Side-chain requirements of a minibinder against a flavin reductase

The surface covered by the binder, on a flavin reductase from Actinomycetes, consisted mainly of a short helix and a neighbouring strand rich in small, nonpolar residues. The 94-residue minibinder met it with its second and third helices. All structures and outcomes described here came from computation, and none was measured experimentally.

Target sequence: MSAMAASPTATGPAPSAGTAGPDAAERRRFRRAAGRFPTGVTVVTATADGQPHGTTVNAFSTASMDPLMILVALGNDSRLREHALHSGSFAVTVLAAHQEADARHFADPARPPGAAGFAGRPWRTAGHARSPVLTEGVAAFDCSLAAAFPAGDHTVLLGRVERFDVLSDGPPLLFADSRLLPGP

Starting binder: GITREEFDRLKQQMREQFLQMFRQFQEKRARRGGKSPEELEELIREFFRQFFRLYQKLDKELKRKAGGENNDYENEFLNRYIRLRQLFHRLVNQ

This is the structural model for those sequences.
Amino acid sequence: MSAMAASPTATGPAPSAGTAGPDAAERRRFRRAAGRFPTGVTVVTATADGQPHGTTVNAFSTASMDPLMILVALGNDSRLREHALHSGSFAVTVLAAHQEADARHFADPARPPGAAGFAGRPWRTAGHARSPVLTEGVAAFDCSLAAAFPAGDHTVLLGRVERFDVLSDGPPLLFADSRLLPGP
Amino acid sequence: GITREEFDRLKQQMREQFLQMFRQFQEKRARRGGKSPEELEELIREFFRQFFRLYQKLDKELKRKAGGENNDYENEFLNRYIRLRQLFHRLVNQ
Repeated sequence: MSAMAASPTATGPAPSAGTAGPDAAERRRFRRAAGRFPTGVTVVTATADGQPHGTTVNAFSTASMDPLMILVALGNDSRLREHALHSGSFAVTVLAAHQEADARHFADPARPPGAAGFAGRPWRTAGHARSPVLTEGVAAFDCSLAAAFPAGDHTVLLGRVERFDVLSDGPPLLFADSRLLPGP
Repeated sequence: GITREEFDRLKQQMREQFLQMFRQFQEKRARRGGKSPEELEELIREFFRQFFRLYQKLDKELKRKAGGENNDYENEFLNRYIRLRQLFHRLVNQ
């Protein structure tokens, strides 16, 4: 799973801290706190030079109603980030409760590259991003890349929504306390 | 770290080379490469492959000189690349 994009640096005047970033213990405490906020789970896809790539992301949010925008946060070493920057577009599938296997698959660094990584589940090509949408999900967003912002060890991608769909009224997949859970 | 002058030079390099590459794209399009939708798509793909490689090269130089500092410069550079991509689409679709 991609890490949470939110930064603790939005607080007031910083305490007198050392010169280094958070240690392992502080990162564990942060992850625990962040996990108390349930999120949906998505697979974000992008295609570069005809080669699609997909990555499981829970750091997703709507960002604007006018124009319609969403955001996702991706690790700076993410191949998906590279694909989205190359192509200038990306698609997002919000996963259904029954898609825990897909969430684990697209988080696995050993998954097959390219189109082979999408074999074994139904998908279609998003018209604008030309990237896979998993058709068994609950919602999809087809985006152009509007802007990007470095956020420490991540990059926030702001997507202008060119097309979107509600794919199913079934329960979504949730991520909370570092676990995948079925939604209501 | 990187100075403002060095950063401005990298931005200028990216813009200048973008414009040079766009001129070459226009020439290829005019000669026959853009007559069918498939041929135009191929020319656009070639353009963005080259432009992305240019961005990666200059971004690597920026990161090397910045040494992990000056996140504002890295953000500005990335967004300049994105805006140039958007400019390409506006010019081609006009």

Each trial was compared with the best design up to that point, called the working design.

The first trial, R85K, replaced the binder's Arg85, which hydrogen-bonded from the third helix to the backbone of target His86 and Ser87. The mutation was predicted to be very harmful and was discarded. No reliable complex was obtained. Lysine keeps the charge but lacks the broad guanidinium group, suggesting that charge alone was insufficient.

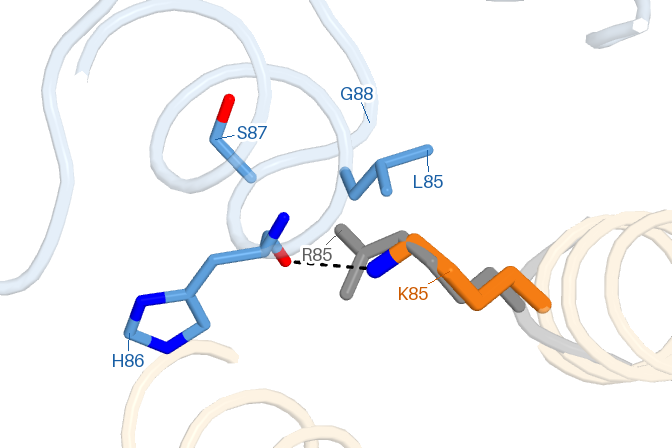
R85K beside target His86 and Ser87, with the old side chain in gray, the new one in orange and target residues in blue. The close-ups each come from a single predicted structure, whose polar contacts are dashed; the text follows the consensus of the predictions, so the two can differ.

F52Y added a hydroxyl to binder Phe52, which lay in the second helix against target Glu82, Leu85 and His86. It was predicted to be harmless, but was not adopted. Tyrosine covered the same residues, presumably because the ring was preserved, although binder Gln56 lost its hydrogen bond to target Glu82.

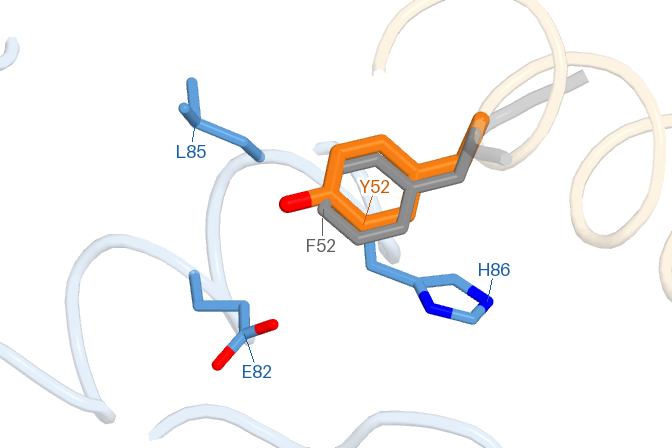
F52Y with target Glu82, Leu85 and His86.

The third trial paired R45D, at a second-helix residue without steady target contact, with R85S, at the arginine bonded to the target backbone. The pair underperformed greatly in silico and was dropped. Its placement was uncertain. Serine was probably too short to replace arginine, though the charge reversal may have contributed.

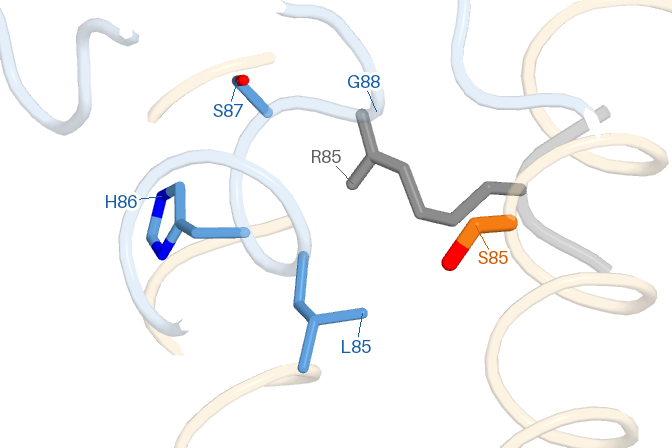
R85S with target Leu85, His86, Ser87 and Gly88.

R85M exchanged the same hydrogen-bonding arginine for a long, uncharged residue. A large predicted loss ruled it out. Again no dependable binding mode emerged, plausibly because methionine cannot donate side-chain hydrogen bonds.

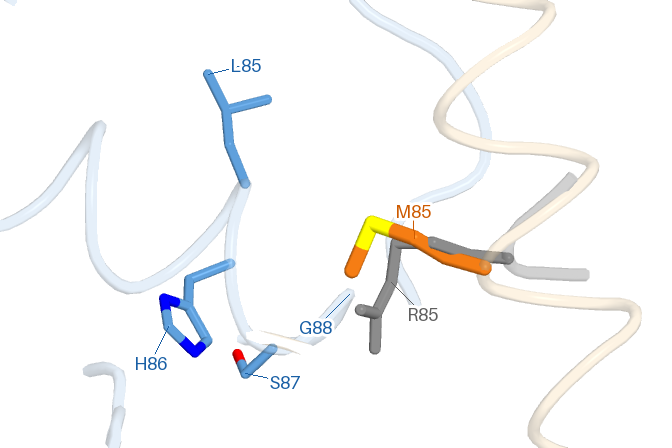
R85M with target Leu85, His86, Ser87 and Gly88.

The fifth trial combined G68P, in a binder loop with no lasting target contact, and N75T, at a third-helix residue resting on target Pro150. It ranked far better and became the working design. Thr75 still touched Pro150, which binder Leu78 now reached too, while Pro68 made no steady contact. Proline may have stiffened the loop, and threonine's methyl group may have suited the nonpolar ring of Pro150, but their contributions could not be separated.

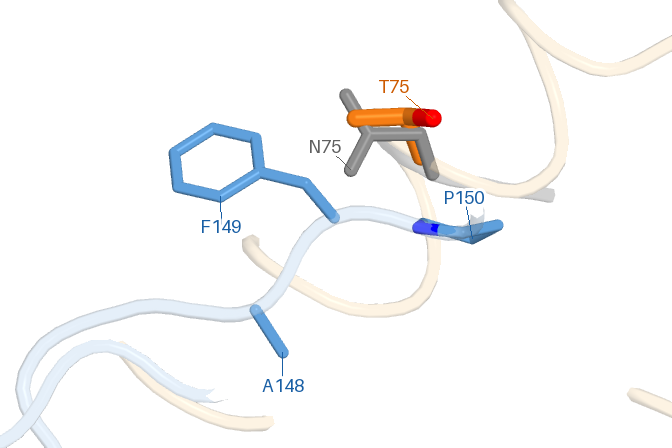
N75T with target Ala148, Phe149 and Pro150.

E69I and N79Q came next. The binder's loop residue Glu69 had touched target Ala17, and Asn79, in the third helix, had hydrogen-bonded to the backbone of target Ala148. Together they were predicted to weaken binding and were set aside. Ile69 only grazed target Ala14. Gln79 kept the bond, but binder Gln86 lost one to the backbone of target Leu145. The longer amide may have shifted the helix along the strand, although neither mutation was tested alone.

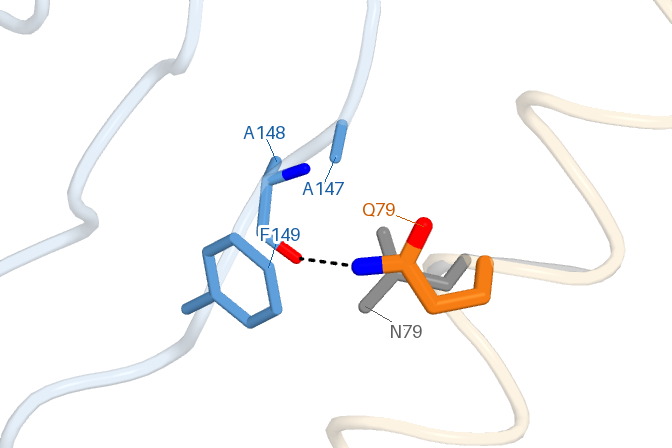
N79Q with target Ala147, Ala148 and Phe149.

E69Y put an aromatic ring in place of the loop glutamate that touched target Ala17. The ranking hardly moved, and Glu69 was retained. Tyrosine lay against target Gly152 and Asp153 instead, suggesting that this position could change partners with little consequence.

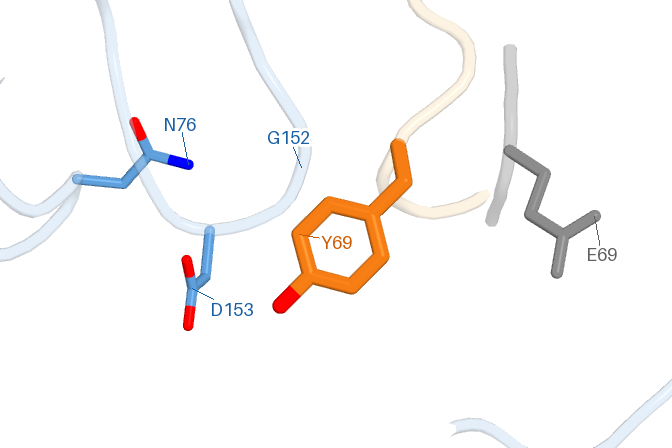
E69Y with target Asn76, Gly152 and Asp153, the old binder laid onto the new pose.

The eighth trial joined F52L, at the ring covering target Glu82, Leu85 and His86, to E69P, at the loop contact with target Ala17. This variant ranked far worse and was rejected. It could not be placed with confidence. Leucine may have covered the target helix less fully than a ring, or a second consecutive proline may have distorted the loop.

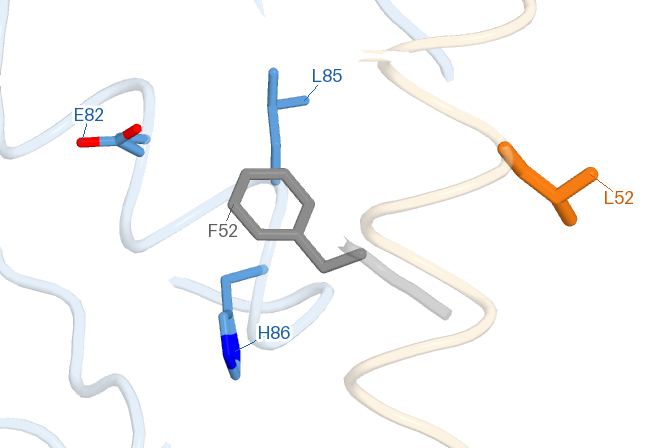
F52L with target Glu82, Leu85 and His86, the variant laid onto the earlier design's pose.

R49Y and Y81S then altered both contacting helices. Binder Arg49 had formed a salt bridge with target Asp49, while binder Tyr81 had leaned on target Leu85 and hydrogen-bonded to its backbone. The result was a large predicted loss, and neither was kept. No trustworthy complex was modelled. Tyrosine cannot form the salt bridge and serine lacks tyrosine's reach, so either mutation could have been responsible.

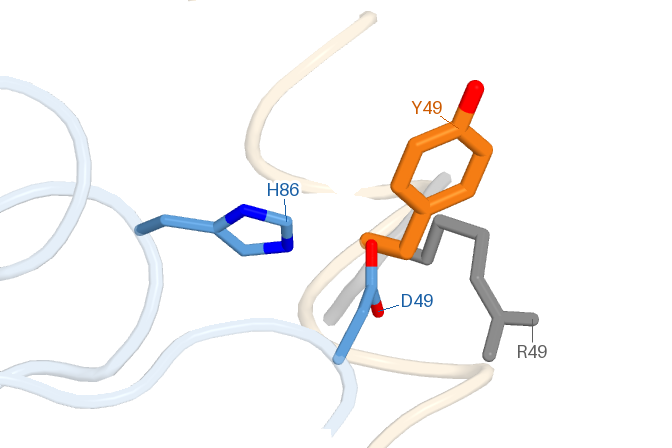
R49Y with target Asp49 and His86.

F52N substituted a small amide for the binder ring lying on target Glu82, Leu85 and His86. Predicted to weaken binding severely, it was abandoned. The complex was poorly defined, and the contrast with tyrosine suggested that a broad aromatic face was needed here.

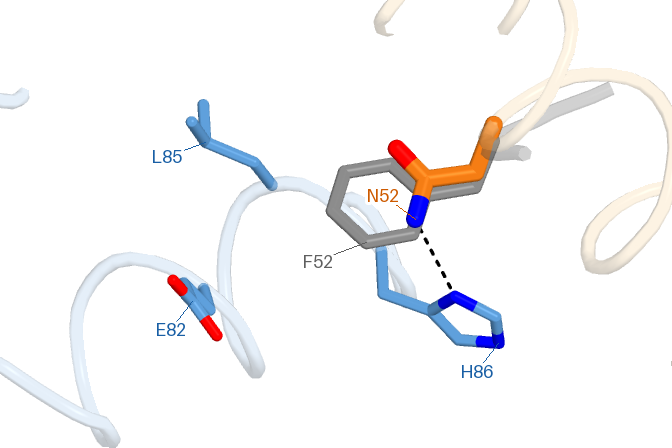
F52N with target Glu82, Leu85 and His86.

R85L returned to binder Arg85, which in the working design both bonded to the backbone of target His86 and Ser87 and lay against Ser87 and Gly88. Leucine underperformed by a wide margin in silico, so arginine stayed. The new side chain touched only Gly88, while binder Arg45 gained contact with target Asp49. Such packing apparently could not compensate for the missing hydrogen bonds.

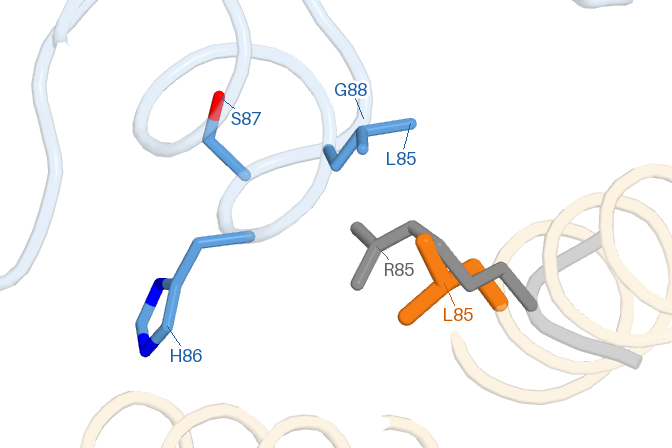
R85L with target Leu85, His86, Ser87 and Gly88.

The twelfth trial coupled E69Q, at the loop contact with target Ala17, with L78F, at a third-helix leucine nestled among target Leu85, Ala148 and Pro150. The combination was predicted to be very harmful and went no further. No credible binding mode remained. Since position 69 had tolerated tyrosine, crowding by the phenylalanine seemed the likelier cause, though it was not isolated.

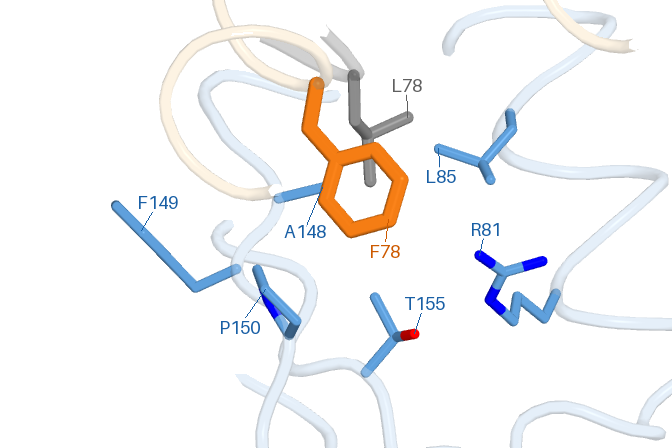
L78F with target Arg81, Leu85, Ala148 and Pro150.

T75E introduced a charge where binder Thr75 rested on target Pro150. It was predicted to be neutral, leaving the working design unchanged. Glutamate touched both Phe149 and Pro150, while binder Leu78 lost contact with Pro150. These changes may have cancelled out, and threonine's methyl group was evidently not essential.

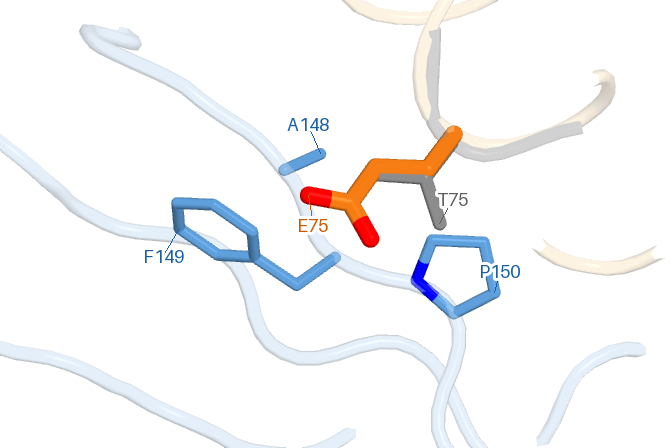
T75E with target Ala148, Phe149 and Pro150.

L78I moved the branch point of the binder leucine touching target Leu85, Ala148 and Pro150. It outperformed the working design in silico and replaced it. Isoleucine kept Leu85 and Ala148 but gave up Pro150, and binder Asn79 gained packing against target Ala147. A side chain of the same size but different shape perhaps let the helix settle better against the strand.

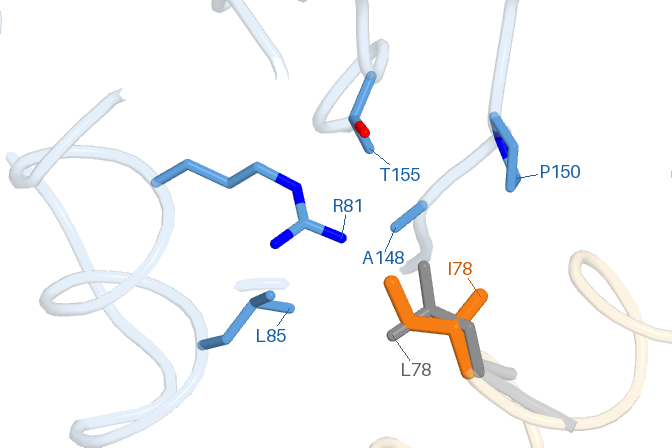
L78I with target Arg81, Leu85, Ala148 and Pro150.

The fifteenth trial combined Q56K, at the second-helix glutamine hydrogen-bonded to target Glu82, with R85N, at the arginine bonded to the backbone of target His86 and Ser87. It ranked worse and was not carried forward. Lys56 formed a salt bridge with Glu82, whereas Asn85 held only the bond to His86. The shorter reach probably accounted for the loss. Either the surviving bond or the new salt bridge may have made it milder than in other trials at position 85.

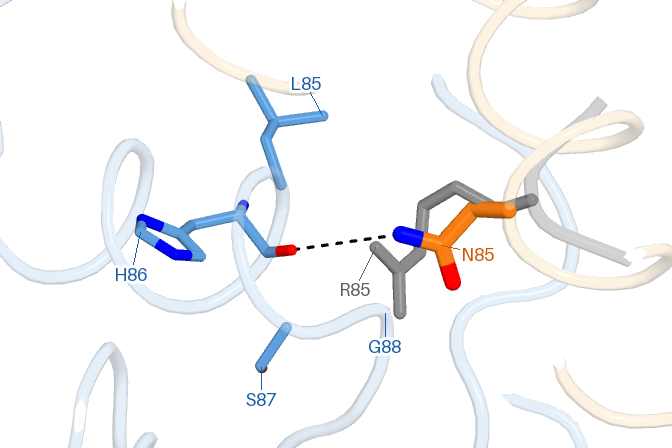
R85N with target Leu85, His86, Ser87 and Gly88.

K57E reversed the charge of a second-helix binder residue that had no steady target contact. Predicted binding was essentially unchanged, and lysine was kept. Glutamate made no steady contact either, which probably explained the indifference.

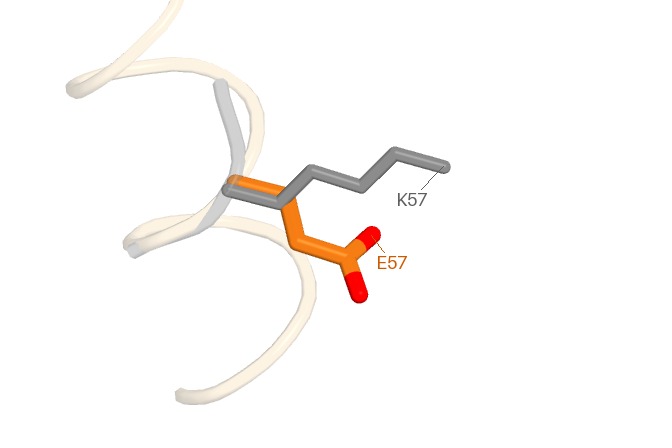
K57E, with no target residue close enough to be drawn.

The best design overall carried G68P, N75T and L78I. It ranked far better than the starting binder, and its interface was predicted with confidence.

Final binder: GITREEFDRLKQQMREQFLQMFRQFQEKRARRGGKSPEELEELIREFFRQFFRLYQKLDKELKRKAGPENNDYETEFINRYIRLRQLFHRLVNQ

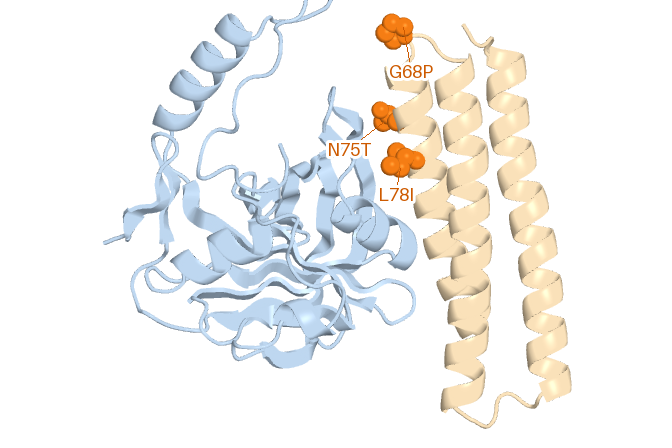
The whole final complex, with the target in pale blue, the binder in pale orange and side chains differing from the start as orange spheres.

Against the target helix, the predictions favored arginine at binder position 85, bonding to the backbone of target His86 and Ser87, and phenylalanine or tyrosine at position 52, covering target Glu82, Leu85 and His86. Between helix and strand they favored a branched aliphatic residue at position 78, with isoleucine ahead of leucine. Beside target Pro150, threonine and glutamate served about equally at position 75, in designs that also had proline at loop position 68.

The favored design also retained binder Asn79 and Ile82 on the target strand, Tyr81 on target Leu85, Gln56 bonded to target Glu82, and salt bridges from binder Glu41 and Arg49 to target Arg130 and Asp49, respectively, although none of these was varied alone. The predictions argued most clearly against replacing binder Arg85 or removing the ring at position 52. On the weaker evidence of paired mutations, they also disfavored a bulky ring at position 78, a longer amide at position 79, and losing Arg49 and Tyr81 together.